# Substitutions in a minibinder against a VOC domain-containing protein

The target was a protein containing a VOC (vicinal oxygen chelate) domain. The site comprised a helix bearing T80, L83, N84, V87 and Q88, a strand and loop stretch from E92 to S99, and nearby strand residues including Y73, F105 and E108.

Target sequence: MSSNPVVYFEIPVLDLQRARIFYESVFGFEFEMDNIDNNEMAIFPFKEEEKGISGALAKGEIYQPSLAGILVYFYTQDITETLNTAVQNGAEILYPVTSNGQWGFVAEFKDSEGNRIGLHQALTHEG

The starting design was a helical minibinder of 71 residues: SEWQKLYKKLAEKYDKDGVLKALNYSSPYAQEDLEEEFAKYVEKYLGISEEEALELFKEVKKAYEEARKNR

Folding the sequences together gives this model.
Amino acid sequence: MSSNPVVYFEIPVLDLQRARIFYESVFGFEFEMDNIDNNEMAIFPFKEEEKGISGALAKGEIYQPSLAGILVYFYTQDITETLNTAVQNGAEILYPVTSNGQWGFVAEFKDSEGNRIGLHQALTHEG
Amino acid sequence: SEWQKLYKKLAEKYDKDGVLKALNYSSPYAQEDLEEEFAKYVEKYLGISEEEALELFKEVKKAYEEARKNR
Repeated sequence: MSSNPVVYFEIPVLDLQRARIFYESVFGFEFEMDNIDNNEMAIFPFKEEEKGISGALAKGEIYQPSLAGILVYFYTQDITETLNTAVQNGAEILYPVTSNGQWGFVAEFKDSEGNRIGLHQALTHEG
Repeated sequence: SEWQKLYKKLAEKYDKDGVLKALNYSSPYAQEDLEEEFAKYVEKYLGISEEEALELFKEVKKAYEEARKNR
């Protein structure tokens, strides 16, 4: 069995509780808290049998939020609903809901910490 | 940004949740010049006439074009 090239991601945060609340409100995640080498982590939910990879919100000296950082895309079943909820929780839309051909829909927002975060809704094919 | 200005302007007159739904559900259609589909969502979520929705079309399209250029 092969692996896709990315197996783990970290989103830098300045205020872990603020970030945790933001992502819980927008996506409904329940985070597992941890401390690793003096960095505070809120670990995203992960199930081995589901698609996607593990990740964390990370606070620590090296973790600096930026609009120019690596852009990760979160799965959503309803990109408009997710984006609306993000804005209701203080996010700023950076790239509006846009068709991306056969990949479905994408959007981008600025999270509570100042990161550019993507959203992806796959195309729903009836047949 | 033009999107933020448009959102604020509409939110002064309409319910904020309705404005968000109208703008974000209609976004792909506005970007593809699909006036009828755009108007359907705006009418539904803002409770305005088709004529009022179509007047908004140009303003919304401009805001989305700006957002794409400034990405």

Each round altered the template, meaning the best design up to that point, and was compared with it. All structures, and all judgments of whether binding rose, fell or held, came from computation rather than measurement.

## The target helix and the binder's C-terminus

In round 1, predicted binding after L20→M was weaker. In helix 2 of the binder, L20 had rested against N84, V87 and Q88 of the target helix. The variant could not be placed reliably, so its contacts were unknown. Methionine is also hydrophobic, but longer and unbranched, which suggested that shape mattered here as well as polarity.

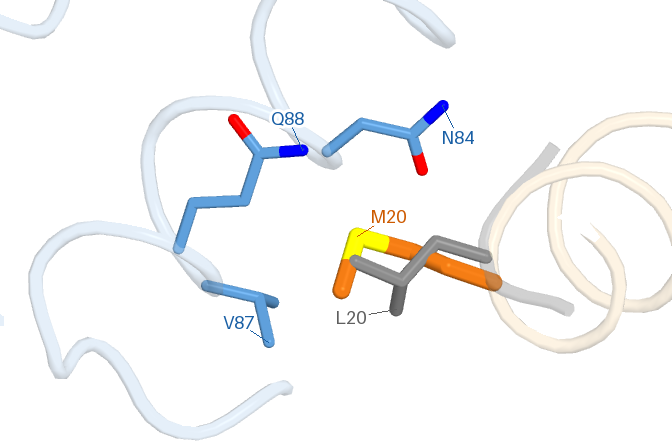
L20→M beside target N84, V87 and Q88, with the old side chain in gray, the new one in orange and target residues in blue. Each close-up shows one of several predicted models, with close polar atoms joined by dashes; the text goes by what most predictions agree on, which may be fewer bonds.

With E32→Q + R71→E included in round 2, the binder was predicted to underperform the template. The loop residue E32 had only grazed target S99, whereas the C-terminal R71 had hydrogen-bonded to target Y73, leaned on Y95 and formed a salt bridge with E108. No dependable complex emerged. A glutamate facing E108 could have turned attraction into repulsion, although the two substitutions were not separated.

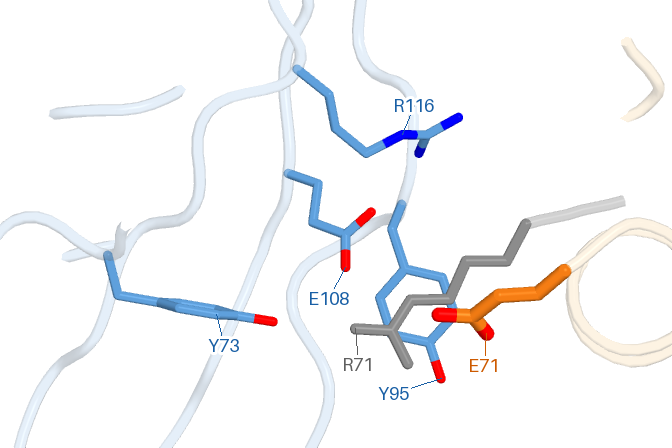
R71→E near target Y73, Y95, E108 and R116.

Where R71→A was made alone, in round 3, computed affinity slipped and the binding mode was again uncertain. A methyl group can supply neither a charge for target E108 nor a hydrogen bond for Y73, and offers Y95 little surface. Removing the arginine side chain thus appeared costly even without charge reversal.

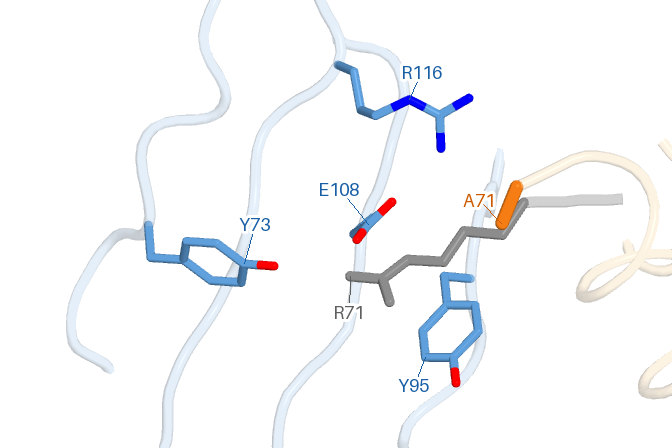
R71→A near target Y73, Y95, E108 and R116.

## The strand at I93 and its flanks

In round 4, predicted binding after Q4→H + Q31→V was stronger, and this variant became the template. Q4, in helix 1, had made no persistent contact, but H4 lay against target E92 and hydrogen-bonded to the backbone of I93. An imidazole suits such a strand, offering both a flat face and a polar nitrogen. In the binder's loop, V31 kept the packing of Q31 on target T98 but gave up its hydrogen bonds to T98 and the V97 backbone.

Elsewhere, binder S1 gained a bond to the target's I93 backbone and contact with L94, and binder N24 reached L83. Binder L20 and S27 stopped packing on Q88 and V97, respectively. Firmer attachment of the N-terminus was a plausible explanation, but neither substitution was tested alone.

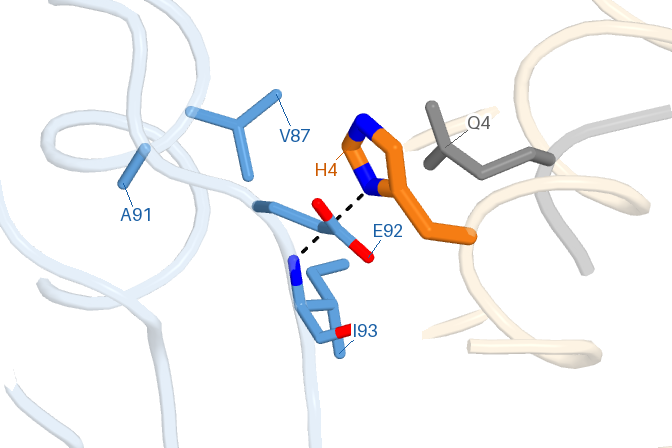
Q4→H beside target V87, A91, E92 and I93.

With L20→F included in round 5, the binder was expected to fall far short of the new template. Leucine had fitted against target N84 and V87, while the phenylalanine variant found no well-defined position. The rigid ring may have been too bulky for the space between the helices.

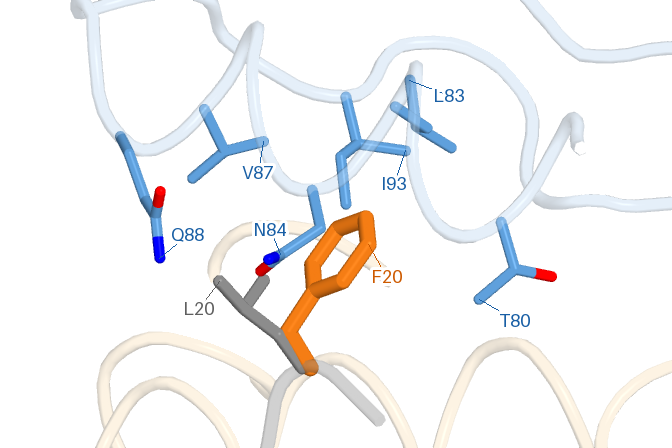
L20→F among target T80, L83, N84, V87, Q88 and I93.

Where H4→E + R71→K was made in round 6, modelled affinity dropped sharply, leaving no trustworthy structure. Glutamate replaced the ring at target E92 and I93, potentially bringing two negative charges together. Lysine kept a positive charge for target E108 but lacked the flat guanidinium that could also engage Y73 and Y95. Either change might have been responsible.

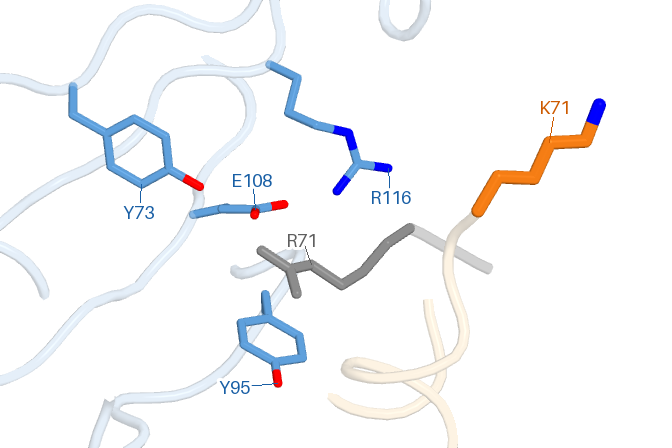
R71→K, laid onto the template's pose, near target Y73, Y95, E108 and R116.

In round 7, predicted binding after L20→M + R71→E was much weaker. The pair disturbed both the leucine packing on target N84 and V87 and the arginine contacts with Y73, Y95 and E108. Although the new contacts could not be resolved, the result agreed with the earlier losses at each position.

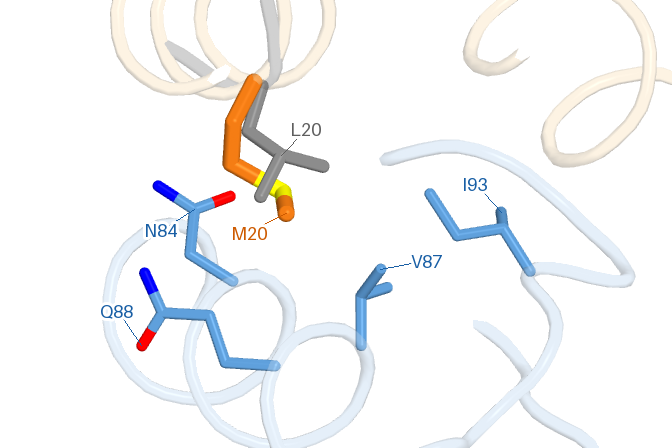
L20→M, laid onto the template's pose, beside target N84, V87, Q88 and I93.

With L20→D + S27→Y included in round 8, the binder was predicted to trail the template by a wide margin, and its placement was unclear. Aspartate put a charge where leucine had covered target N84 and the nonpolar V87. Further along helix 2, the small hydroxyl side chain of S27 had bonded to the target's V97 backbone, a geometry that tyrosine would be unlikely to reproduce. Both were plausible liabilities.

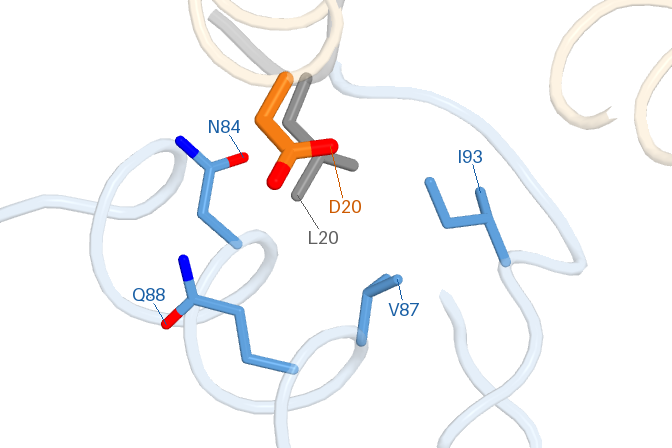
L20→D, laid onto the template's pose, beside target N84, V87, Q88 and I93.

## Ring contacts and the face of helix 2

Where W3→L + H4→E was made in round 9, computed affinity fell steeply and no convincing complex formed. W3 had spanned target I93 and P96, next to the H4 contacts with E92 and the I93 backbone. Helix 1 therefore lost two adjacent rings, and probably much of its packing surface. Glutamate at position 4 had again accompanied a large loss, though again with a partner.

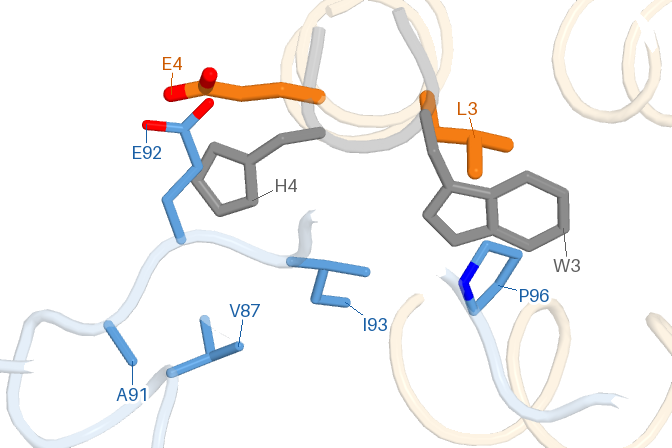
W3→L + H4→E beside target V87, A91, E92, I93 and P96.

In round 10, predicted binding after E32→M + R71→Y was far weaker, with no settled arrangement on the target. In this template E32 had hydrogen-bonded to target S99, a role for which methionine is poorly suited. Tyrosine might in principle stack on target Y95, but it could not replace the salt bridge to E108. The share of each loss was unknown.

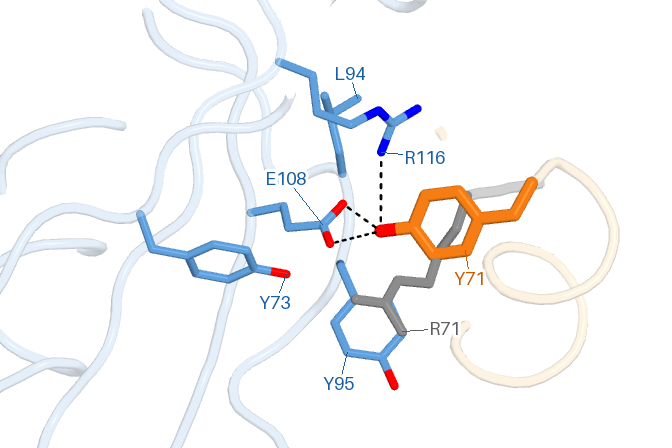
R71→Y near target Y73, L94, Y95, E108 and R116.

With H4→I + L20→F included in round 11, the binder was expected to do much worse than the template. Isoleucine had no side-chain donor or acceptor for the target's I93 backbone, and phenylalanine displaced the leucine at N84 and V87. The model was too uncertain to interpret, and since L20→F alone had been very costly, little could be inferred about position 4.

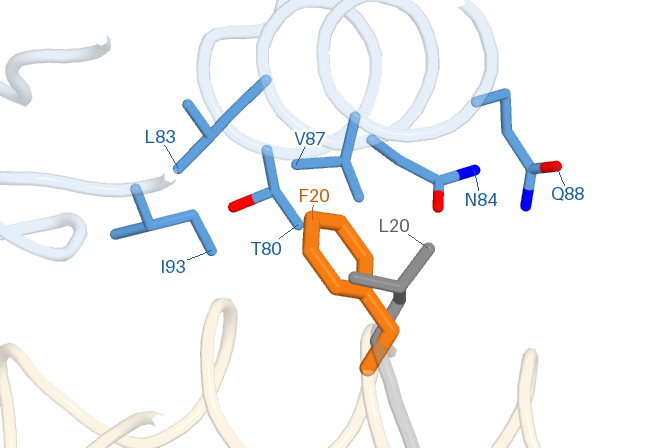
L20→F, from the pair with H4→I, among target T80, L83, N84, V87, Q88 and I93.

Where W3→F + L20→F was made in round 12, modelled affinity again plunged, without a reliable binding mode. Phenylalanine preserved an aromatic group at the position that had covered target I93 and P96. Any effect of this smaller ring was obscured by the accompanying loss of leucine against N84 and V87.

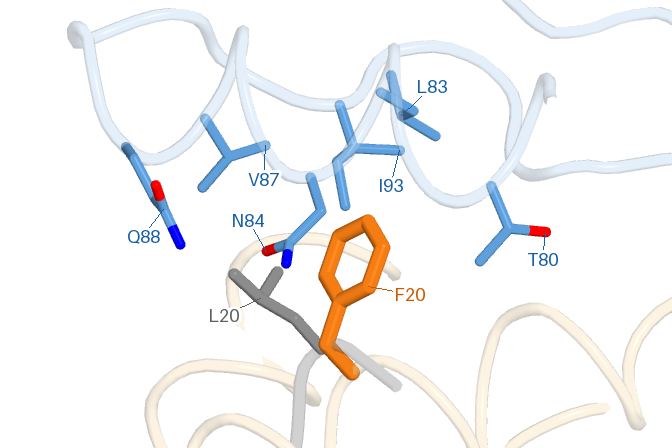
L20→F, from the pair with W3→F, among target T80, L83, N84, V87, Q88 and I93.

In round 13, predicted binding after N24→H was much weaker. One turn beyond L20, N24 had touched target T80 and L83, hydrogen-bonded to N84 and made a backbone hydrogen bond with T80. The variant could not be positioned with confidence. Histidine can form hydrogen bonds too, so the loss probably reflected its greater bulk or different geometry in a closely fitted spot.

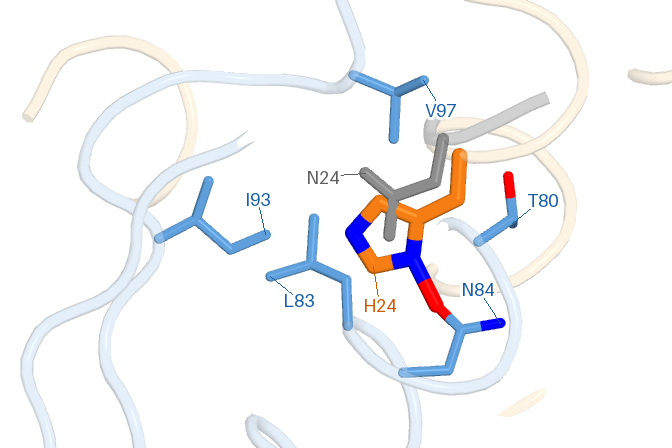
N24→H among target T80, L83, N84, I93 and V97.

## The interface and its periphery

With W3→Y + L34→E included in round 14, the binder was predicted to outbind the template, which it then replaced. Y3 covered target I93 and P96 as tryptophan had, so a single ring evidently sufficed. Neither residue at loop position 34 made lasting contact with the target. Binder L20 regained target Q88, while binder S1, E32 and R68 lost contact with L94, S99 and Y95, respectively. These shifts did not clearly explain the gain. Glutamate may have suited a solvent-facing position, but its effect was not isolated.

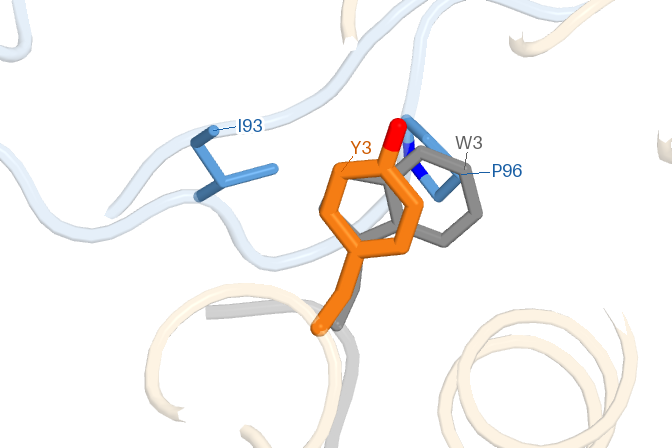
W3→Y against target I93 and P96.

Where A30→L was made in round 15, computed affinity climbed, and the substitution was carried forward. Neither alanine nor leucine at this helix 2 position touched the target steadily. Binder S27 now packed on target P96 and binder R68 returned to Y95, while N24 and V31 lost their packing on target T80 and T98, respectively. The benefit was presumably indirect, perhaps through the binder's internal packing.

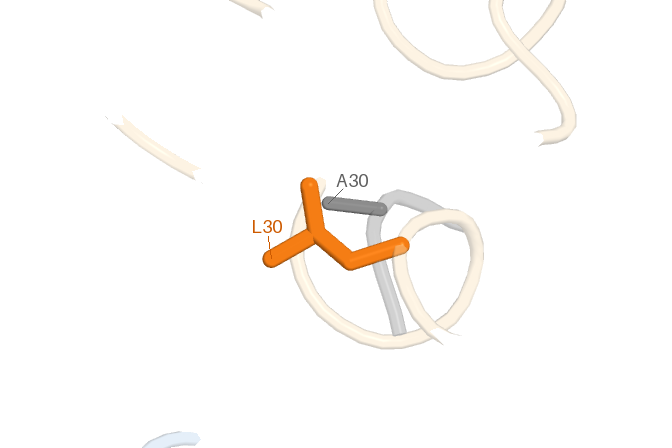
A30→L, with no target residue close enough to be drawn.

In round 16, predicted binding after L20→F + V42→I was far weaker, and the template was retained. Position 42, in helix 3, stayed clear of the target with either residue. F20 kept target N84 and V87, left Q88, and reached L83 and I93. Binder S1 gained contact with target L94, and R71 recovered a bond to Y73 that had lapsed. However, binder D17 lost its hydrogen bond to Q88, and N24 lost those to T80 and N84. The ring seemed to gain packing at the expense of the polar fit between the helices, consistent with round 5, although V42→I could have contributed.

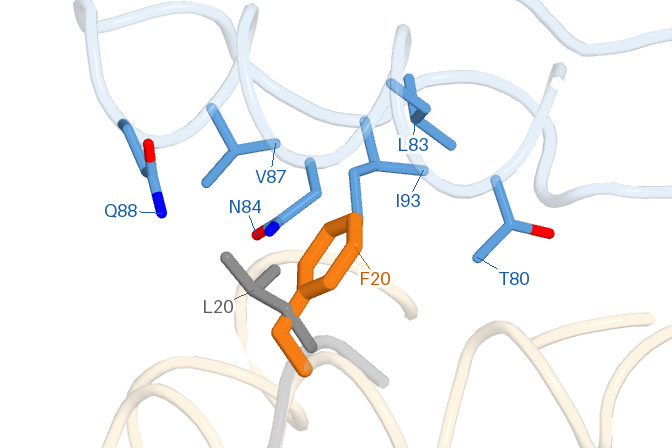
L20→F, from the pair with V42→I, among target T80, L83, N84, V87, Q88 and I93.

## What the target wants from a binder

The best design came from round 15 and carried W3→Y + Q4→H + A30→L + Q31→V + L34→E. It had a confidently modelled interface and was predicted to bind far better than the starting design.

Final sequence: SEYHKLYKKLAEKYDKDGVLKALNYSSPYLVEDEEEEFAKYVEKYLGISEEEALELFKEVKKAYEEARKNR

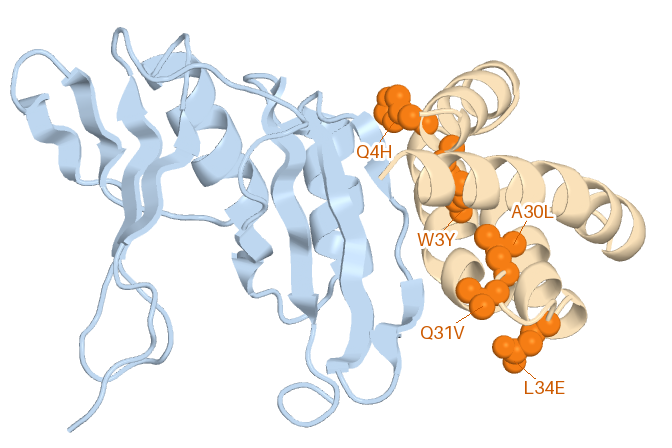
The final complex, with the target in pale blue, the binder in pale orange and side chains that differ from the start as orange spheres.

Against the target helix, the predictions favored leucine at binder position 20, packed on N84, V87 and Q88, and a compact amide at 24, bonded to N84. Binder D17, Y7 and Y25 completed this patch at target Q88, V87 and T80, respectively, but were never varied.

Along the target strand, the favored design placed tyrosine at position 3 over I93 and P96, and histidine at 4, which joined binder S1 in bonding to the I93 backbone. Both residues arrived in pairs of substitutions, so their individual value remained uncertain. Binder S27 bonded to the target's V97 backbone, P28 packed on V97 and F105, and Y64 covered P96 and T98. At the C-terminus the predictions favored arginine at 71, paired with target E108 and lying with binder R68 against Y95. Away from direct contact, they preferred leucine to alanine at 30.

The predictions argued against methionine or phenylalanine at 20, histidine at 24 and alanine at 71. Aspartate at 20, tyrosine at 27, glutamate at 4 and other replacements of R71 also looked unfavorable, though only in combinations. Overall, they favored side chains sized to pack on this surface while leaving the neighboring hydrogen bonds intact.